# Engineering an antibody against a ribonucleotide reductase activator

A tryptophan, set on a helix among methionines, a valine and several charged side chains, marked the site studied here. The target was a bacterial anaerobic ribonucleoside-triphosphate reductase-activating protein, and the binder was an antibody Fv. All structures and outcomes were computed rather than measured, so real binding may differ.

Target sequence: MNYGQIYHNDVANGPGCRTSLFVSGCTHHCKGCFNEMTWDFNYGEKYTAKTEESIIESLEPEYIAGLTILGGEPMELCNQEYIVKLIKRVKELYPKKTIWLYSGYTWEELTDTENKRCHGAHTMEILGMIDILVDGEFVLEKKDMRLKYRGSSNQRIIDVKKTVKENEITLSEYNA

Starting design: VH: QVQLQESGPGLVKPSQTLSLTCSFSGFSLTNRSVAVGWIRQPSGKGLEWLAYIFYSDGKKYNPSLKSRLTISKDTSKNQVSLKITSVTAADTAVYFCARFVLRGFDYWGQGTLVTVSS VL: DIQMTQSTSSLSASVGDRVTITCRASQRISIILAWYQQKPGKAVKLLIYYANELDSGVPSRFSGSGSGTDYTLTISSLQQEDFATYFCQQYKSLPPTFGQGTKLEIK

The two are predicted to dock like this:
Amino acid sequence: MNYGQIYHNDVANGPGCRTSLFVSGCTHHCKGCFNEMTWDFNYGEKYTAKTEESIIESLEPEYIAGLTILGGEPMELCNQEYIVKLIKRVKELYPKKTIWLYSGYTWEELTDTENKRCHGAHTMEILGMIDILVDGEFVLEKKDMRLKYRGSSNQRIIDVKKTVKENEITLSEYNA
Amino acid sequence: QVQLQESGPGLVKPSQTLSLTCSFSGFSLTNRSVAVGWIRQPSGKGLEWLAYIFYSDGKKYNPSLKSRLTISKDTSKNQVSLKITSVTAADTAVYFCARFVLRGFDYWGQGTLVTVSS
Amino acid sequence: DIQMTQSTSSLSASVGDRVTITCRASQRISIILAWYQQKPGKAVKLLIYYANELDSGVPSRFSGSGSGTDYTLTISSLQQEDFATYFCQQYKSLPPTFGQGTKLEIK
Repeated sequence: MNYGQIYHNDVANGPGCRTSLFVSGCTHHCKGCFNEMTWDFNYGEKYTAKTEESIIESLEPEYIAGLTILGGEPMELCNQEYIVKLIKRVKELYPKKTIWLYSGYTWEELTDTENKRCHGAHTMEILGMIDILVDGEFVLEKKDMRLKYRGSSNQRIIDVKKTVKENEITLSEYNA
Repeated sequence: QVQLQESGPGLVKPSQTLSLTCSFSGFSLTNRSVAVGWIRQPSGKGLEWLAYIFYSDGKKYNPSLKSRLTISKDTSKNQVSLKITSVTAADTAVYFCARFVLRGFDYWGQGTLVTVSS
Repeated sequence: DIQMTQSTSSLSASVGDRVTITCRASQRISIILAWYQQKPGKAVKLLIYYANELDSGVPSRFSGSGSGTDYTLTISSLQQEDFATYFCQQYKSLPPTFGQGTKLEIK
């Protein structure tokens, strides 16, 4: 897996101050995408054990609320194996910190066991460990600059733990 | 309230087809991530998954039994049916239907005993 | 197929005891594992999903842990209503498979 950027004090992609990992690789290719350079799976730097340690260390300060994973498409099958290892370590070391994940795939697509594009060996484990899924492709015709933590009105800020518990999509309070 | 109830013949002769019906209430098969399935338990033994069916009519079968199993649904009646062909004494068990969701099998029926005997 | 093994088929315990039931998968199942409780004449009850998440209405004395291939169900202070058979189950891959069960008996 490659990544385009890591921000250690991100305030734009989730509540509080967060470490944000912008992964590379995307097959959605949304019109007006903010991160077109990350469509290339080879863009940026190679994600290594040293990269992962840097992210883990950046999460130690008490003022860091958690980790956000976004960029290209974190839930592309080839990215999932790296994402699952990272979030497992974060949950073990920092159980009170939150994990936000952005995906152009919808909840319905990710949980469809027949969806060979995005549902793979790690998908349900990732969903079982994250707190918030911001799902849906960016749709330029639905762009709204007033939205917090999402770019277009079709995207949903899903409370994953409540959604799993209640077996129906439950939106986060942040989905205002 | 989510509820599931099995109905079956009680007694079936060897070589015949076993037919089971699951009637459920409190939910519908309208969500792609929700399925209704069948699990059986021979007396004093463990649980064996047989099949489940999704809203999309996507069907999954236990590979060891696939040639003998047919699962179907009637969405308008909230029913799921299972047929097992060419039954033997090894098919004697309590048969459960259950809802399969992201949490696993979250609601089960009470089970119906089926005995295969001549 | 992923085989689920509960090496202990029965346990004897007293009310108030701490009880641990183990489950081993033949290959890694991540955390996609559930625990069920079965009592005679009753519907099977889901206790735990994702290895450690309690289902609604399950008492807090129940807990799950583990990762990879090794998983445990713990009852911190056994109550009289907890005498039952307990099954683990993986639902990571088809076919979903169950452990053989561990019967918890009063003594």

Residues were numbered sequentially along each chain, not by an antibody scheme. Each round mutated the running best, initially the starting design, and only predicted improvements were carried forward.

## Round 1: Heavy-chain S56R

Heavy-chain S56R was predicted to impair binding severely and was discarded. Ser56, in CDR-H2, had made no consistent contact with the target, and the arginine variant could not be docked reliably. No lost serine contact explained the result.

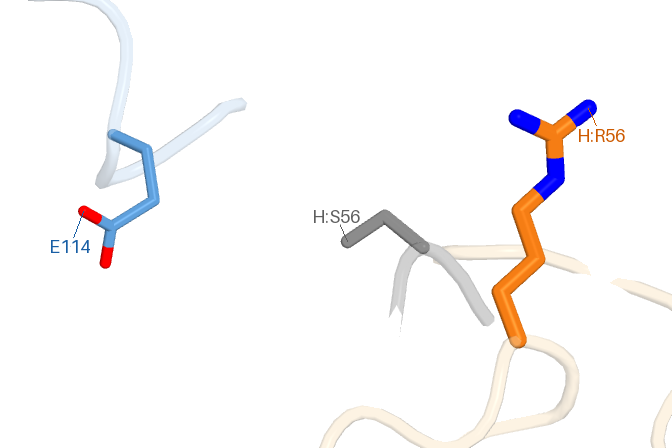
Heavy-chain S56R near target Glu114, with the old side chain in gray, the new one in orange and the target residue in blue. Throughout, dashed lines are the polar contacts of just the one model drawn; some don't hold up in repeat predictions, and the text doesn't count them.

## Round 2: Heavy-chain R103Y

Heavy-chain R103Y was predicted to destabilize the complex greatly. Arg103, in CDR-H3, had lain against target Val164 and Lys165 and hydrogen-bonded to their backbone. With tyrosine, no dependable binding mode emerged. A rigid ring probably could not reproduce arginine's flexible reach toward backbone carbonyls, and Arg103 stayed.

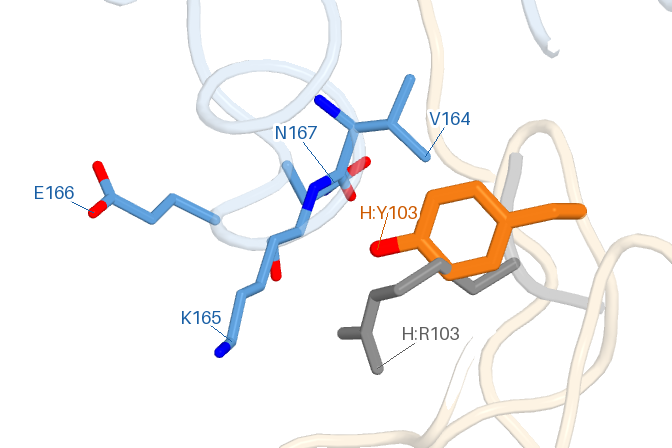
Heavy-chain R103Y, overlaid on the earlier pose, with target Val164, Lys165, Glu166 and Asn167.

## Round 3: Light-chain Y49T

Light-chain Y49T was expected to reduce affinity sharply and was rejected. Although a framework residue, Tyr49 had rested against target Val164. Threonine was probably too short to cover that nonpolar side chain, and the antibody's placement became uncertain.

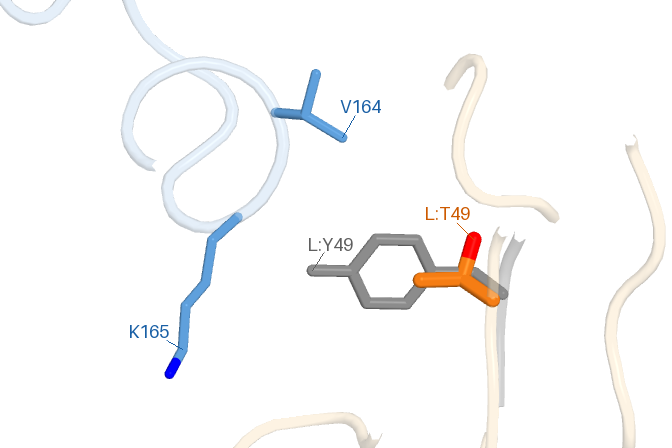
Light-chain Y49T, overlaid on the earlier pose, with target Val164 and Lys165.

## Round 4: Light-chain I32M

Light-chain I32M was predicted to improve binding and became the running best. In CDR-L1, Ile32 had contacted target Met124, whereas methionine reached both Met124 and Glu125. Elsewhere, light-chain Ile31 settled against target Gly128, and light-chain Lys92 gained a salt bridge to target Glu125. The longer, unbranched side chain may have followed the helix surface more closely, letting its neighbors engage too.

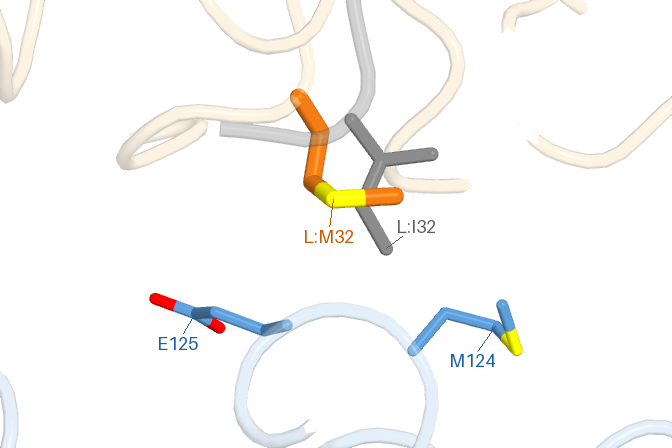
Light-chain I32M with target Met124 and Glu125.

## Round 5: Heavy-chain K60Y and light-chain M32I

Heavy-chain K60Y with light-chain M32I had a strongly negative predicted effect, and neither was kept. Lys60, in CDR-H2, had only grazed target Glu114, while Met32 had covered target Met124 and Glu125. The variant had no trustworthy modelled arrangement. Since M32I merely restored the starting residue, the bulky tyrosine probably added to the cost of losing methionine.

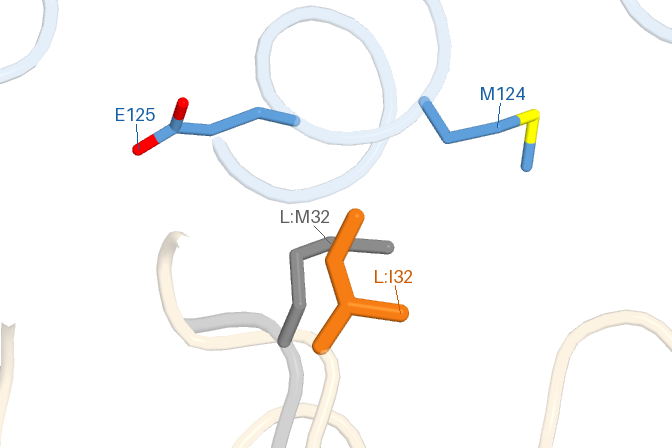
Light-chain M32I with target Met124 and Glu125.

## Round 6: Heavy-chain V101T and light-chain K92A

Heavy-chain V101T with light-chain K92A was predicted to be very harmful, and the pair was dropped. Val101, in CDR-H3, had leaned on target Asn167. Lys92, in CDR-L3, had paired with target Glu125 and hydrogen-bonded to the backbone of target Ala121. Alanine could supply neither polar interaction, a plausible reason why no convincing complex was found, although this round did not separate the mutations.

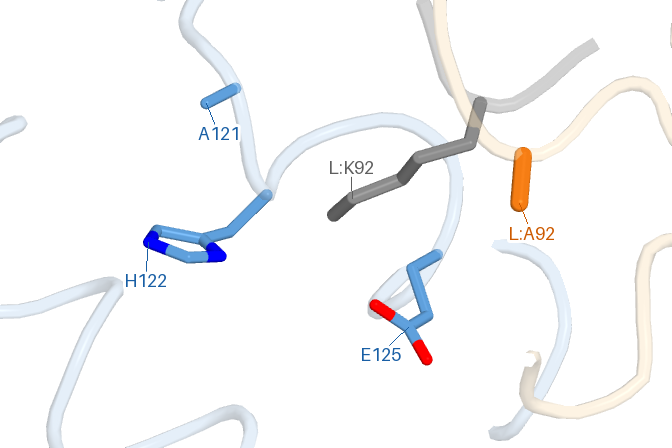
Light-chain K92A with target Ala121, His122 and Glu125.

## Round 7: Heavy-chain L102R and light-chain L54W

Combining heavy-chain L102R with light-chain L54W was predicted to destabilize the complex severely. Leu102, in CDR-H3, had nestled among target Trp107, Thr111, Met124 and Val164, while Leu54, in CDR-L2, had just brushed target Lys165. The variant could not be positioned with confidence. Forcing a charge into a largely hydrophobic patch seemed the likelier cause, though the added tryptophan could have contributed. Both leucines stayed.

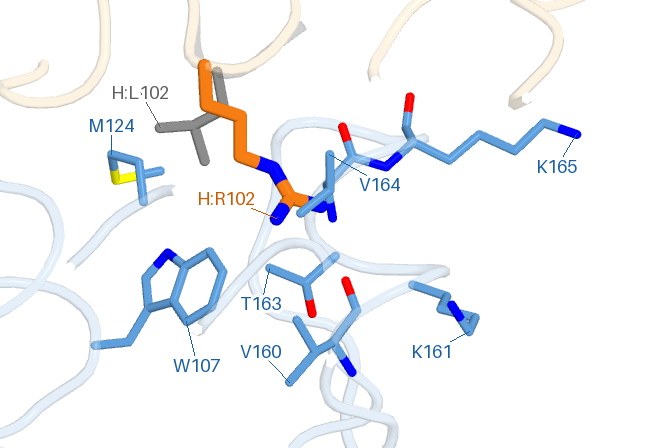
Heavy-chain L102R, overlaid on the earlier pose, with target residues including Trp107, Met124 and Val164.

## Round 8: Light-chain K92V

Light-chain K92V alone was expected to reduce affinity greatly. Valine could replace neither lysine's salt bridge to target Glu125 nor its hydrogen bond to the target Ala121 backbone, and docking became unreliable. This supported the inference that losing lysine had mattered in round 6. Lys92 was retained.

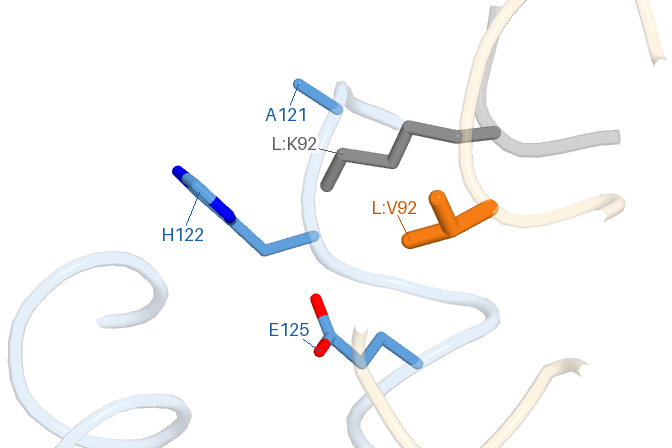
Light-chain K92V with target Ala121, His122 and Glu125.

## Round 9: Heavy-chain R32G/S56R

Heavy-chain R32G/S56R was predicted to stabilize the complex, and both mutations joined the running best. Arg32, in CDR-H1, had formed a salt bridge with target Asp112. Arg56 took over that bridge and lay along target Glu114, which serine had scarcely reached. Gly32 made a backbone-to-backbone hydrogen bond with target Thr113, and the backbone of heavy-chain Gly58 gained a hydrogen bond to Glu114.

The contrast with round 1 suggested that two arginines had competed for one acidic loop, and that glycine cleared room for a closer approach. Light-chain Met32 had also arrived since then, however, so this explanation was not tested in isolation.

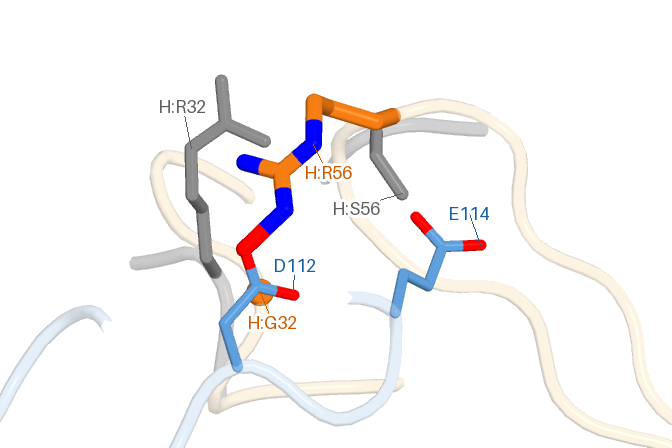
Heavy-chain R32G/S56R with target Asp112 and Glu114.

## Round 10: Heavy-chain F54Y/V101T

Heavy-chain F54Y/V101T was expected to enhance affinity and was carried forward. Tyr54, in CDR-H2, covered target Thr113 and Glu114 as phenylalanine had. Thr101, like valine in the preceding design, only skimmed target Met124 and Asn167. Each mutation introduced a hydroxyl with little change in shape, which may have suited these partly polar surroundings. The unchanged contacts neither explained the gain nor assigned it to one mutation.

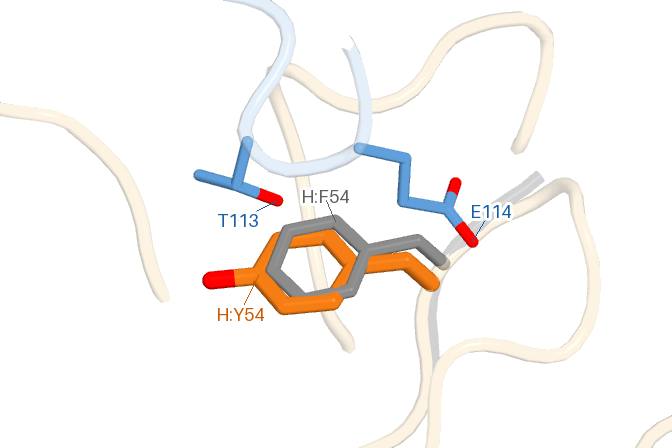
Heavy-chain F54Y with target Thr113 and Glu114.

## Round 11: Heavy-chain G58K

Heavy-chain G58K was predicted to be harmless but offered no clear gain, so glycine stayed. The Gly58 backbone, in CDR-H2, had hydrogen-bonded to target Glu114. Lysine instead bonded to the backbone of target Thr113 and rested against Glu114, apparently an even exchange.

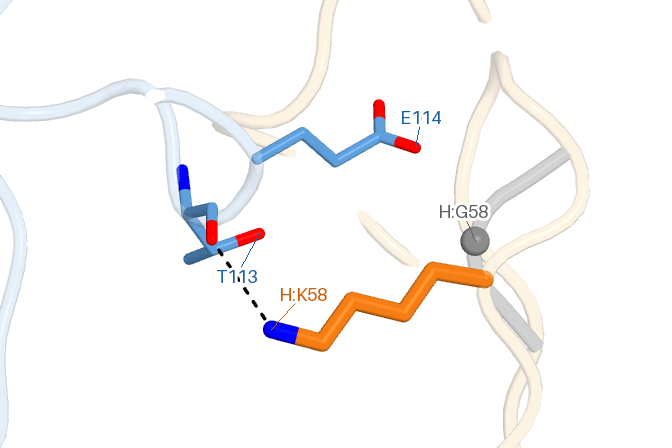
Heavy-chain G58K with target Thr113 and Glu114.

## Round 12: Heavy-chain G58K and light-chain S93G

The predicted effect of heavy-chain G58K with light-chain S93G was roughly neutral. Lys58 made the same exchange at target Thr113 and Glu114, while position 93 in CDR-L3 had no lasting target contact as either serine or glycine. Neither mutation was adopted.

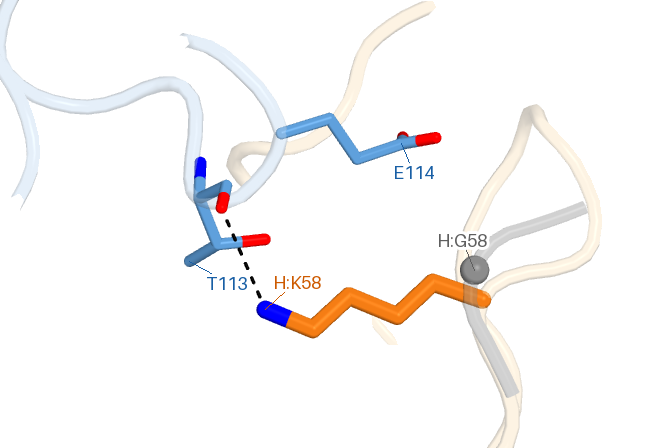
Heavy-chain G58K beside target Thr113 and Glu114.

## Round 13: Heavy-chain T101I and light-chain S30T

Heavy-chain T101I with light-chain S30T was predicted to impair binding greatly and was set aside. Ile101 pressed against target Asn167, replacing threonine's faint contacts with Met124 and Asn167. Thr30, in CDR-L1, kept serine's hydrogen bond to target Glu125 but shifted its packing from that residue to target Lys88.

Meanwhile, light-chain Tyr91 lost contact with target Met124, and light-chain Lys92 came close to the similarly charged Lys88. Lost packing and charge repulsion may have caused the decline, but neither mutation could be blamed individually.

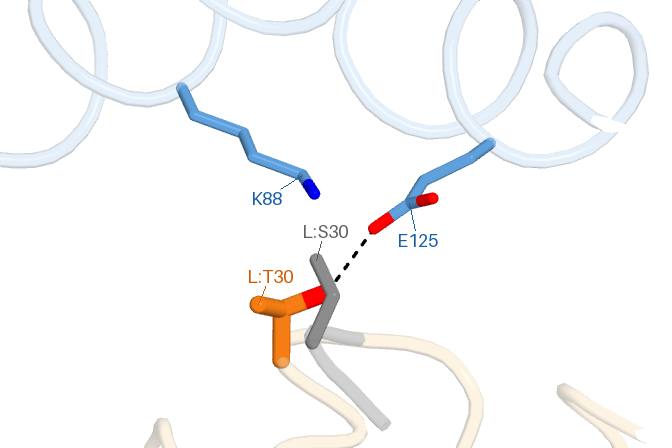
Light-chain S30T with target Lys88 and Glu125.

## Round 14: Heavy-chain K60H

Heavy-chain K60H was expected to leave affinity about the same and was not kept. Neither lysine nor histidine engaged the target persistently, consistent with a position lying outside the interface of the running best.

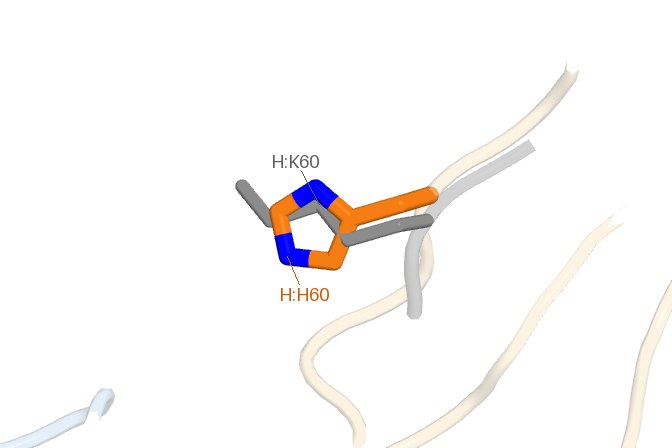
Heavy-chain K60H, with no target residue near enough to be drawn.

## Round 15: Light-chain D55W

Light-chain D55W was predicted to be very harmful and was rejected. At this CDR-L2 position, both side chains made only marginal contact with target Lys165, and heavy-chain Arg103 even gained packing against target Asn167. These contacts did not explain the loss. Removing a negative charge near lysine, or crowding the antibody's own loops, might have been responsible.

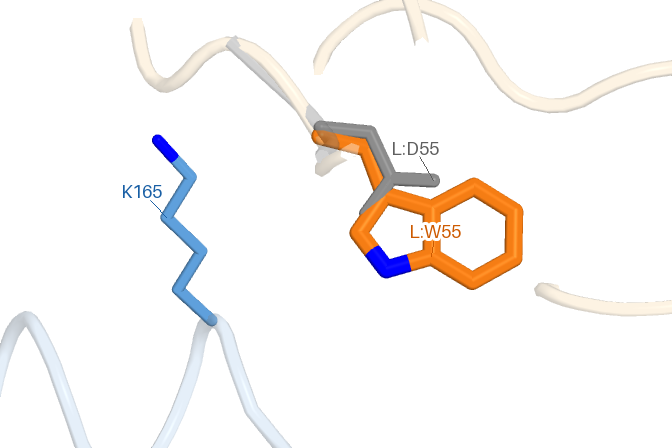
Light-chain D55W with target Lys165.

## Round 16: Heavy-chain R103K and light-chain Y50R

Heavy-chain R103K with light-chain Y50R was predicted to destabilize the complex strongly, so the running best stood. Arg103 had contacted target Val164 and Lys165, hydrogen-bonding to the latter's backbone. Tyr50, in CDR-L2, had covered target Gly128 and Val164 and bonded to the backbone of target Met124.

No reliable orientation was found for the variant. Lysine preserved the charge but lacked arginine's broad hydrogen-bonding group, while Arg50 replaced an aromatic ring with a charge at a nonpolar surface. Either change could have caused the damage.

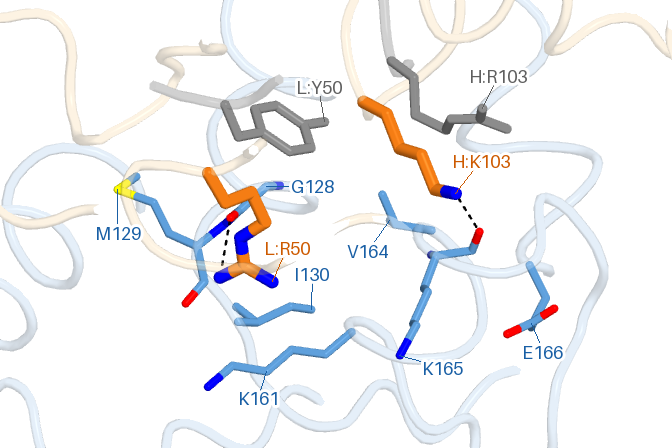
Light-chain Y50R and heavy-chain R103K with target residues including Gly128, Lys161, Val164 and Lys165.

## Round 17: Light-chain Y49L/K92N

For light-chain Y49L/K92N, the predicted effect was strongly negative, and both mutations were discarded. Leu49 lost tyrosine's contacts with target Val164 and Lys165. Asn92 hydrogen-bonded to target Lys88 in place of the salt bridge to Glu125.

The antibody also shifted. Heavy-chain Asn31 bonded to target Asn167, and heavy-chain Ser33 and Tyr54 met target Trp107 and Met124, respectively. However, the backbones of heavy-chain Gly32 and Arg56 lost their hydrogen bonds to target Thr113 and Glu114. The new contacts apparently did not compensate for those lost across both chains.

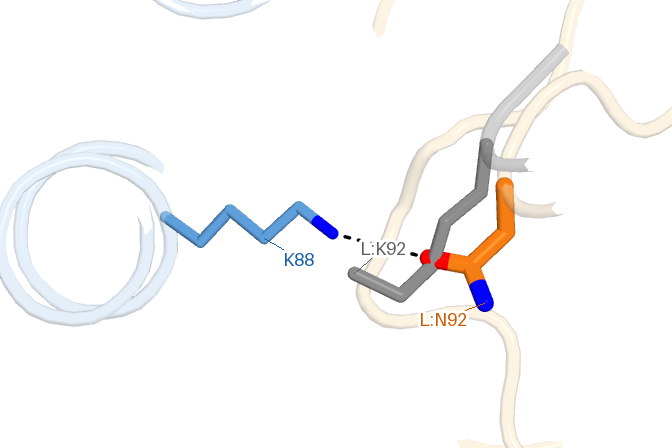
Light-chain K92N with target Lys88, the earlier binder overlaid on the new pose.

## The resulting design

The overall best was the design from round 10, which carried light-chain I32M and heavy-chain R32G/F54Y/S56R/V101T. Together, these mutations were predicted to improve binding greatly over the start, and the interface was modelled with confidence.

Final design: VH: QVQLQESGPGLVKPSQTLSLTCSFSGFSLTNGSVAVGWIRQPSGKGLEWLAYIYYRDGKKYNPSLKSRLTISKDTSKNQVSLKITSVTAADTAVYFCARFTLRGFDYWGQGTLVTVSS VL: DIQMTQSTSSLSASVGDRVTITCRASQRISIMLAWYQQKPGKAVKLLIYYANELDSGVPSRFSGSGSGTDYTLTISSLQQEDFATYFCQQYKSLPPTFGQGTKLEIK

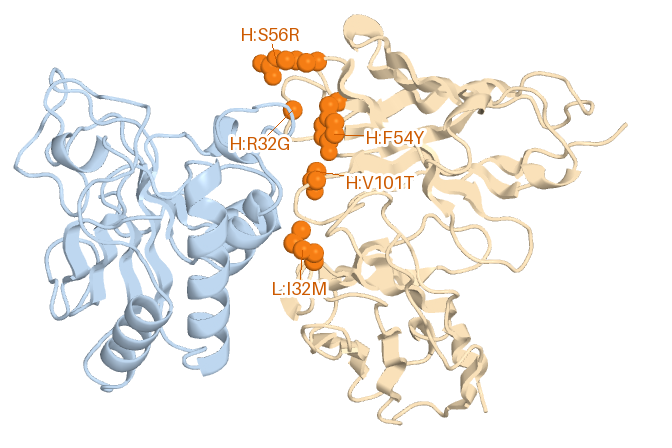
The whole final complex, with the target in pale blue, the binder in pale orange and side chains that differ from the start as orange spheres.

## What the target wanted from a binder

On the target's helices, the predictions favored nonpolar coverage. Heavy-chain Leu102 sat against target Trp107, Met124 and Val164, and a flexible methionine at light-chain position 32 spanned target Met124 and Glu125. Light-chain Tyr49 and Tyr50 supplied aromatic packing around target Val164, with Tyr50 also bonding to the target backbone.

Around that center, they favored long, positively charged side chains in specific places: light-chain Lys92 at target Glu125, heavy-chain Arg103 at the backbone of target Lys165, and heavy-chain Arg56 at target Asp112. Arg56 was favored in combination with glycine at heavy-chain position 32, while the ring of heavy-chain Tyr54 covered the same acidic loop.

The predictions argued against shortening light-chain Tyr49 or Lys92, replacing heavy-chain Arg103, or putting tryptophan at light-chain position 55. More tentatively, they discouraged arginines at both heavy-chain positions 32 and 56, a positive charge at heavy-chain 102 or light-chain 50, tyrosine at heavy-chain 60, and enlarging heavy-chain 101 and light-chain 30 together. Heavy-chain G58K and K60H and light-chain S93G appeared tolerable but brought no predicted advantage.